# Mutating a Minibinder Against a Putative NAD(P)H Nitroreductase

The starting design was a helical minibinder of 91 residues, modelled against a putative NAD(P)H nitroreductase from Pseudomonadota.

Target sequence: MHDSVLERVTLRRSLGAKYLTTPAPSKEDYAEALTWAIAAPDHCHLSPARFVVIEERQKFADFFEAGALADGADQEGAQRARSKALKAPAMVAVVAKIDEHNERVPTHEQWMTVGAATSNFLAALELKGFAGKIVSGSSTHYRDAVDALCKKGEVIACWIMLGTAKPDAPGAEVRSIYDELLTYFS

Starting design: GMTPEEYLEAFARGMGISMNIDYDNASEDAKAALSVLVEAVENAGGGLPSPRQIKEAAKRKGFSEDELLEDLREVMDPEAIEKLRRYLESD

Here is the predicted structure of the unmutated complex.
Amino acid sequence: MHDSVLERVTLRRSLGAKYLTTPAPSKEDYAEALTWAIAAPDHCHLSPARFVVIEERQKFADFFEAGALADGADQEGAQRARSKALKAPAMVAVVAKIDEHNERVPTHEQWMTVGAATSNFLAALELKGFAGKIVSGSSTHYRDAVDALCKKGEVIACWIMLGTAKPDAPGAEVRSIYDELLTYFS
Amino acid sequence: GMTPEEYLEAFARGMGISMNIDYDNASEDAKAALSVLVEAVENAGGGLPSPRQIKEAAKRKGFSEDELLEDLREVMDPEAIEKLRRYLESD
Repeated sequence: MHDSVLERVTLRRSLGAKYLTTPAPSKEDYAEALTWAIAAPDHCHLSPARFVVIEERQKFADFFEAGALADGADQEGAQRARSKALKAPAMVAVVAKIDEHNERVPTHEQWMTVGAATSNFLAALELKGFAGKIVSGSSTHYRDAVDALCKKGEVIACWIMLGTAKPDAPGAEVRSIYDELLTYFS
Repeated sequence: GMTPEEYLEAFARGMGISMNIDYDNASEDAKAALSVLVEAVENAGGGLPSPRQIKEAAKRKGFSEDELLEDLREVMDPEAIEKLRRYLESD
């Protein structure tokens, strides 16, 4: 069976950190993934997404622990939050710069570009033999993480946990296609 | 009070699902996810916890809803996971 780029990308499955091991993407792999990310449609070339490879993992573990406690986690929950920042071989922040006052580009278009850039970044890494998962939720709002990564007008859109799929990782997931997902106005 | 296993059986009964309650052999991630359900049932007085009660226990234990459901796949078949997902969405 021929293994085309399209087929490989459509078979991509998000894999959580427990299914990820080394190697992580190299600096060259990230640079290539970035070239895919910036190819996303980007009205007025605002570049609303940027990517930060988190190398100071223990520092972000501290941020996750503190953020969880501030959100009302108990001690066990705070330790679980801490471990999330350490578990995957690689961790990348997607930082979105959203200009809410842009007269030509509404914020929903800017978010569409962030999503498209992130998806392209993941597709490139999938084709290079890596696996991962977008993770979001409360941790994207943790004060210390936001303070460390974001400038005025920026938010953490999500995390990308990355590595190489373990041999026992789940395989491709069959996706449902419904008739209403593609229709023709006639 | 009730043992963790008894709380989990009450949860399974209330949800109308099957769970593989082999607690001693569950992975650490699955045990942590099960502790969310135990706390939720305990907070509900031993009955079926509301979606909000489950979400609050998950937050205290450091789980997102997606993480909870993913780690519970070890002890719940796909049909049971989907029932729980829909229950949580009914909030």

From binder helix 2, D29 formed salt bridges with target R80 and K87, while E39 lay near the like-charged target D74. In helix 3, K59 rested against target D71, R60 shared a backbone hydrogen bond with target D74, and K61 paired with target D74 and E76. In the following loop, the G62 backbone hydrogen-bonded to target K84, and F63 lay against target R80. Helix 4 added salt bridges from E67 to target K84 and from the binder's own D71 to target K18 and R80.

All structures and binding changes described here were computed by a predictive model, not measured.

## 1. Positions 59 and 63

The first mutant changed K to N at position 59 and F to K at position 63, replacing side chains that leaned on target D71 and R80, respectively. Predicted binding was reduced, so the starting sequence remained the working design. The mutant could not be placed reliably. A lysine beside target R80 might have been repelled, although neither mutation was tested alone.

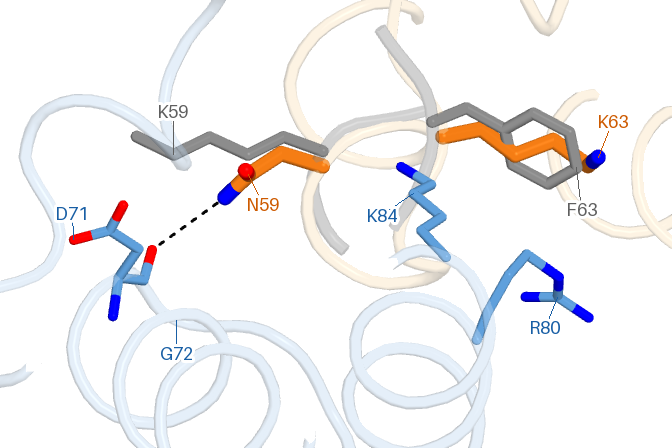
Binder K59N and F63K near target D71, G72, R80 and K84, with old side chains gray, new ones orange and target residues blue. Only one of the repeated predictions is pictured each time, with dashes for its possible hydrogen bonds; the text follows the consensus of the predictions, so the two can differ.

## 2. Positions 60 and 70

R to M at position 60 was paired with E to L at position 70. R60 had bonded to the backbone of target D74, while E70, in helix 4, only grazed target Y19. Predicted affinity was lower, and both mutations were dropped. M60 kept the backbone bond and lay against D74, and L70 brushed target K133, but binder K59 lost its contact with target D71. Removing a positive charge beside an acidic residue may have contributed.

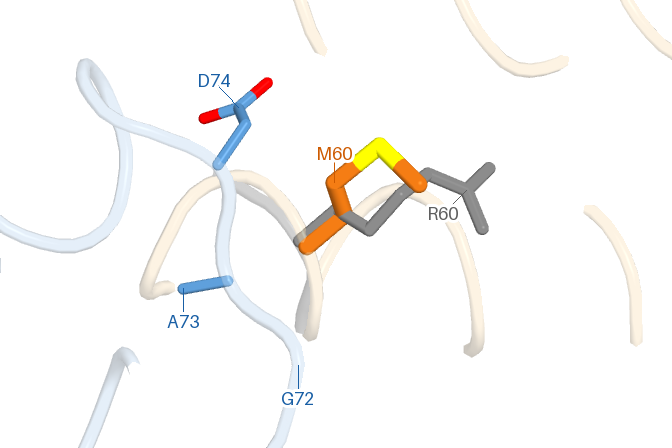
Binder R60M beside target G72, A73 and D74.

## 3. Positions 16 and 21

Two loop residues without lasting target contacts were mutated, G to P at position 16 and I to L at position 21. Predicted binding was essentially unchanged, and the working design stood. Neither new residue engaged the target, which probably explained the indifference.

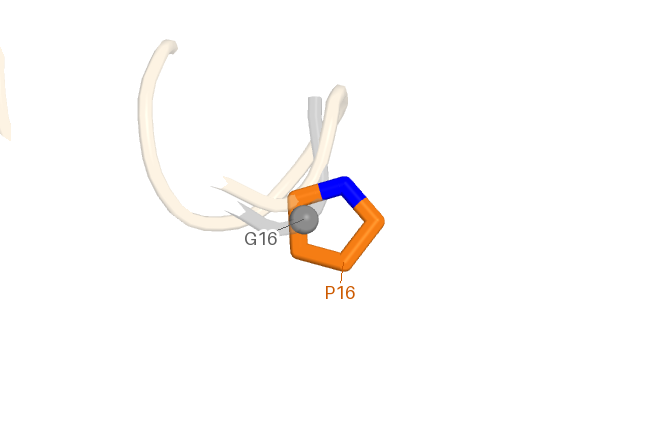
Binder G16P, with the old binder laid onto the new pose and no target residue close enough to draw.

## 4. Positions 61 and 71

This mutant combined K to N at position 61 with D to E at position 71. K61 had formed salt bridges with target D74 and E76, and binder D71 with target K18 and R80. The pair was predicted to impair binding severely and was discarded. No dependable pose emerged. Asparagine lacked the charge to replace lysine's salt bridges, and the longer glutamate may also have fitted poorly.

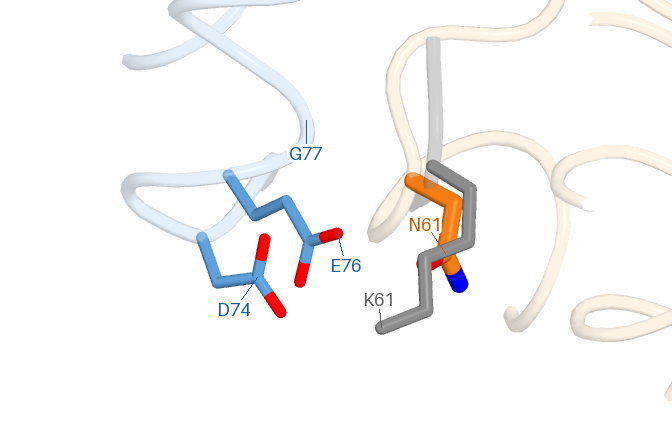
Binder K61N beside target D74, E76 and G77.

## 5. Positions 62 and 89

G to V at position 62 came with E to D at position 89. The loop glycine had bonded through its backbone to target K84, whereas E89, in helix 5, had no persistent partner on the target. Predicted binding was greatly improved, and this mutant became the working design.

V62 nestled against target G77 and A81, and its backbone bonded to both R80 and K84. Binder S35 gained a hydrogen bond to target E76 and binder E67 a salt bridge to target R80, while binder K59 left target D71. Valine plausibly filled a shallow hollow over two small helical residues, although its effect was not separated from that of D89.

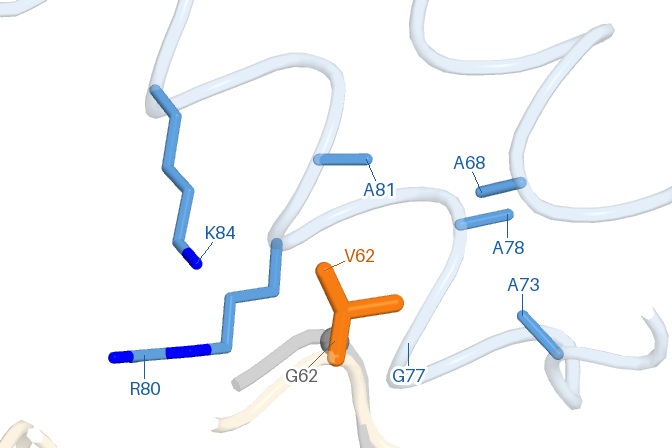
Binder G62V among target residues including G77, R80, A81 and K84.

## 6. Positions 60 and 67

Next came R to T at position 60 and E to R at position 67. R60 had held the backbone of target D74, and E67 had bridged target R80 and K84. Predicted affinity was far lower, and the mutant was set aside. Its placement was uncertain, but an arginine facing two basic residues probably caused repulsion, perhaps compounded by the charge lost at position 60.

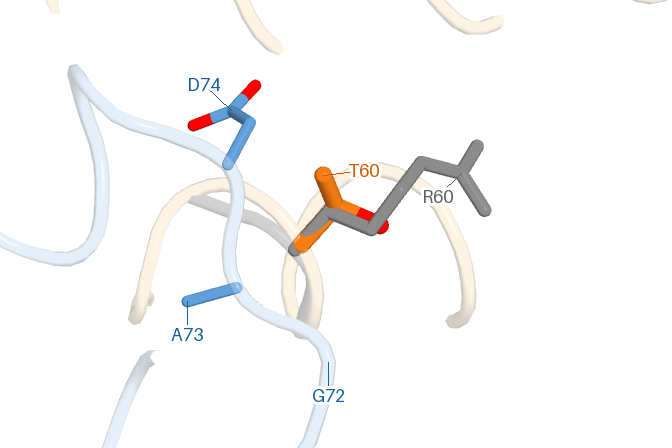
Binder R60T, laid onto the earlier design's pose, near target G72, A73 and D74.

## 7. Positions 16 and 43

G to P at position 16 returned, now with N to A at position 43 in helix 2. Neither original residue touched the target consistently. Predicted binding stayed about the same, and neither mutation was kept. The replacements likewise remained outside the interface.

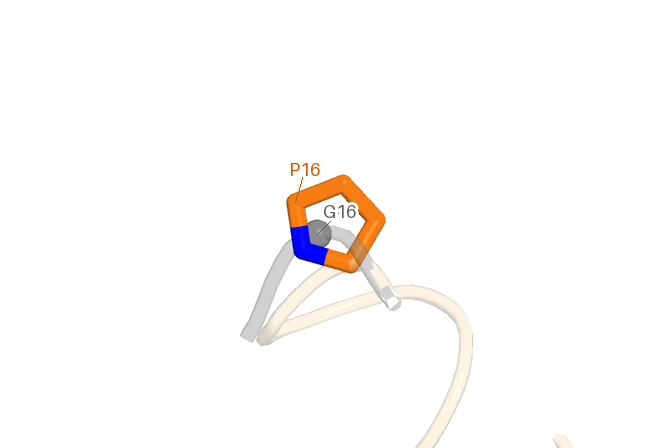
Binder G16P, with no target residue near enough to show.

## 8. Positions 26 and 42

The mutations A to L at position 26, in a loop, and E to R at position 42, in helix 2, involved residues with no stable target contact. Together they were predicted to improve binding, and both entered the working design. Neither L26 nor R42 acquired a lasting partner, so the contacts did not explain the gain.

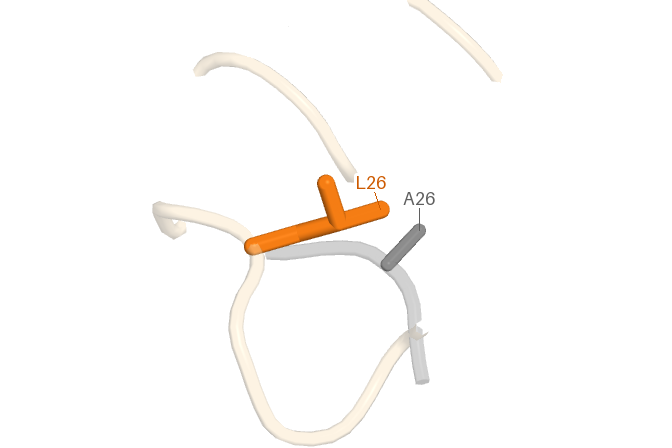
Binder A26L, with no target residue within drawing distance.

## 9. Positions 60 and 63

R to E at position 60 and F to L at position 63 altered the residues that met the backbone of target D74 and lay on target R80. Predicted binding was sharply reduced, leaving the working design as it was. E60 kept the backbone bond and pressed against target A73 and D74, bringing like charges together. L63 still touched R80, but that arginine lost its bonds to binder V62, E67 and D71. Both repulsion and weaker support for R80 were plausible causes.

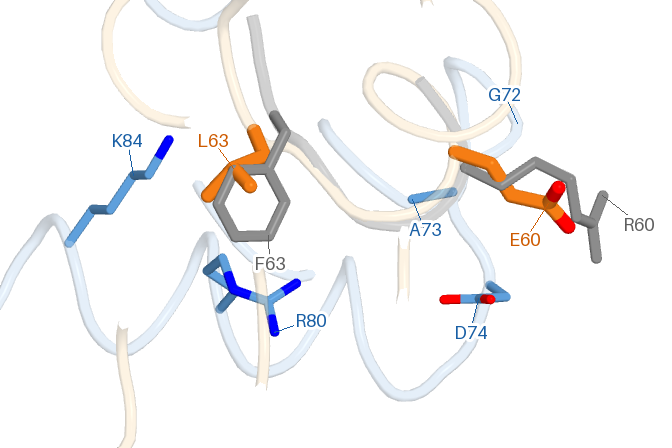
Binder R60E and F63L with target G72, A73, D74, R80 and K84.

## 10. Positions 32 and 91

A to S at position 32 accompanied D to Q at position 91. A32, in helix 2, had skimmed target E76 and R80, and the terminal D91 had no regular contact. Predicted affinity hardly moved, and the pair was not adopted. S32 only brushed E76 and Q91 remained free, suggesting that neither added a useful interaction.

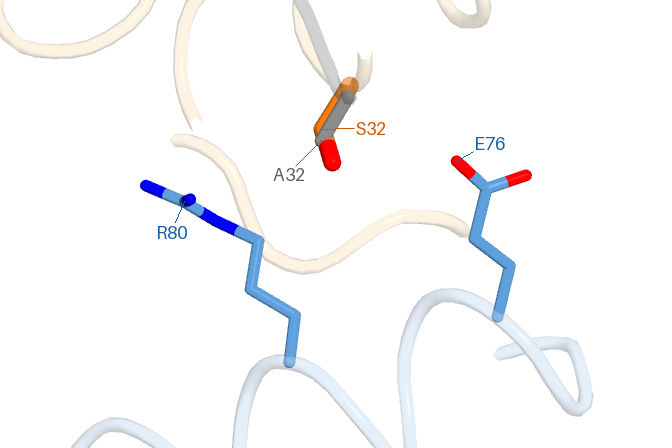
Binder A32S near target E76 and R80.

## 11. Positions 60 and 67

The mutations R to Y at position 60 and E to Y at position 67 replaced the backbone partner of target D74 and the acid pairing with target R80 and K84. A large drop in predicted affinity ruled this mutant out. No trustworthy pose was obtained. Tyrosine could supply neither original charge, and its bulk may have been an additional obstacle.

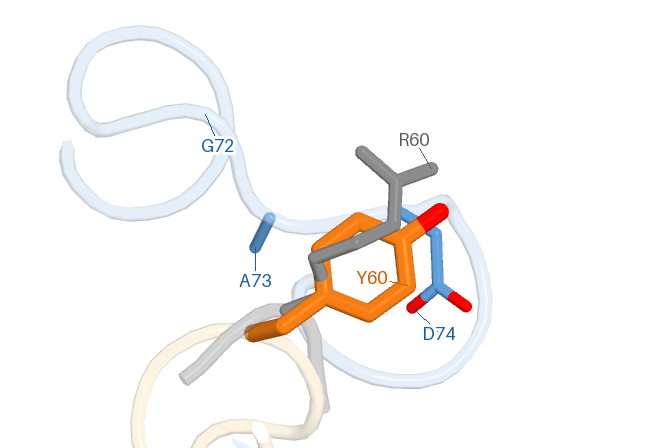
Binder R60Y beside target G72, A73 and D74.

## 12. Positions 32 and 51

A to S at position 32, on the fringe of target E76 and R80, was combined with P to A at position 51, a helix 3 site outside the interface. Predicted binding was effectively unchanged, and the working design was retained. S32 again just reached E76, while A51 found no consistent partner.

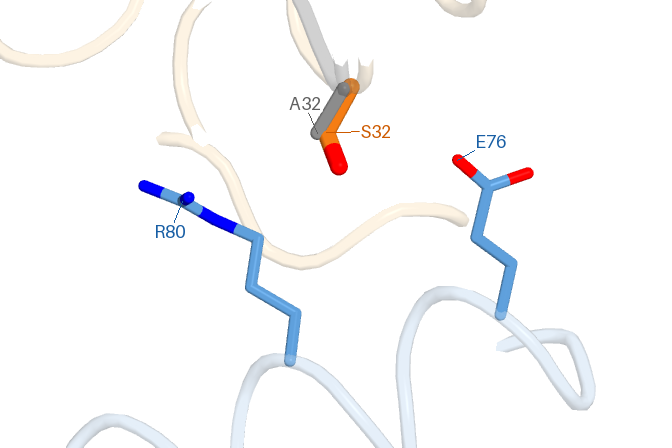
Binder A32S alongside target E76 and R80.

## 13. Positions 17 and 32

I to V at position 17 shortened a loop residue with no sustained target contact, and A to S at position 32 again altered the residue skirting target E76 and R80. The mutant had similar predicted affinity and was not carried forward. V17 stayed clear of the interface, and the serine's glancing contact with E76 was apparently too slight to matter.

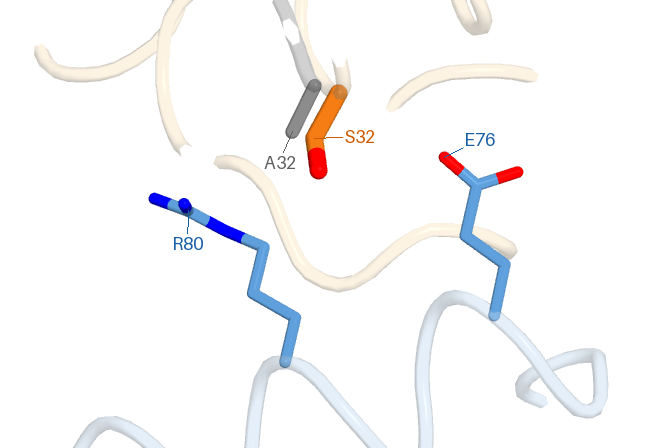
Binder A32S with target E76 and R80.

## 14. Positions 60 and 62

R to N at position 60 was joined by V to M at position 62. R60 had bonded to target D74, while V62 had covered target G77 and A81 and bonded to R80 and K84. These mutations were predicted to impair binding greatly and were rejected. The backbone bonds survived and M62 spread further, onto target A68, A73 and R80, but binder S35 lost its bond to target E76. Methionine may have been too long for the hollow, or the missing arginine may have outweighed the broader contact.

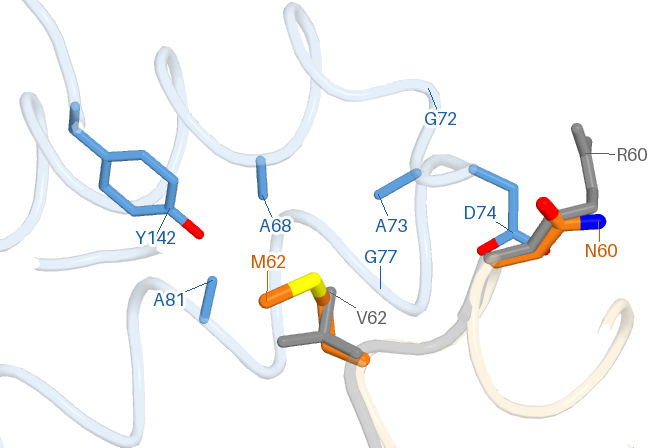
Binder V62M and R60N among target residues including A68, A73, D74, G77 and A81.

## 15. Positions 63 and 67

F to L at position 63 and E to L at position 67 removed the ring lying on target R80 and the acid bridging target R80 and K84. Predicted binding was much reduced, and neither was kept. L63 scarcely reached R80, and L67 made no lasting contact. Binder D29 lost its salt bridges to target R80 and K87, and binder D71 its bridge to R80, suggesting that the interactions around this arginine depended on one another.

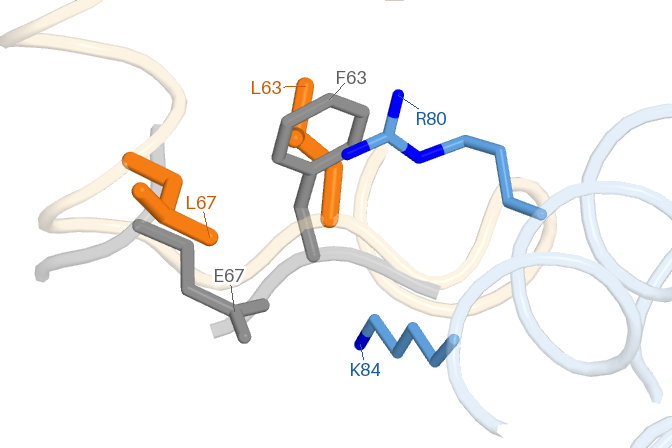
Binder E67L and F63L near target R80 and K84.

## The resulting design

The best design overall was mutant 8, which carried A26L, E42R, G62V and E89D. Its predicted affinity was far higher than that of the starting design, and its interface was modelled with confidence.

Final design: GMTPEEYLEAFARGMGISMNIDYDNLSEDAKAALSVLVEAVRNAGGGLPSPRQIKEAAKRKVFSEDELLEDLREVMDPEAIEKLRRYLDSD

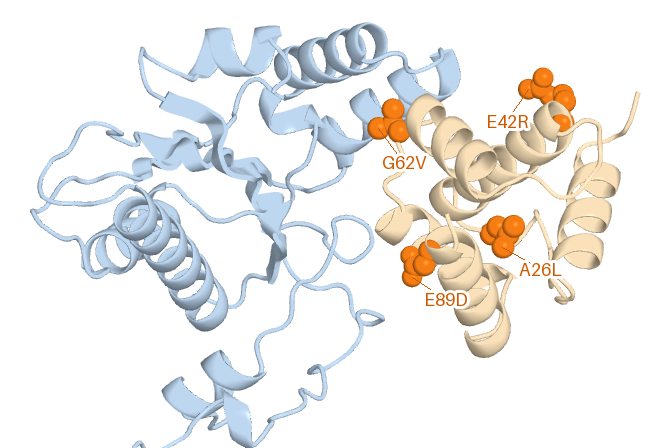
The whole final complex, with the target pale blue, the binder pale orange and side chains differing from the start as orange spheres.

The predictions favored a binder that matched both charged regions of the site. Acidic side chains at binder positions 29, 67 and 71 surrounded target R80 and reached K87, K84 and K18, with a phenylalanine at position 63 lying against R80. Basic residues at binder positions 60 and 61 suited the region of target D74 and E76, where binder S35 added a hydrogen bond. Between these regions, the favored designs placed a compact hydrophobic valine at position 62 over target G77 and A81.

The predictions argued against neutralizing or reversing the charges at binder positions 60, 61 and 67, or giving up the ring at position 63. Longer side chains at positions 62 and 71 also appeared only in mutants with lower predicted affinity. Because mutations always came in pairs, each of these preferences remained an inference.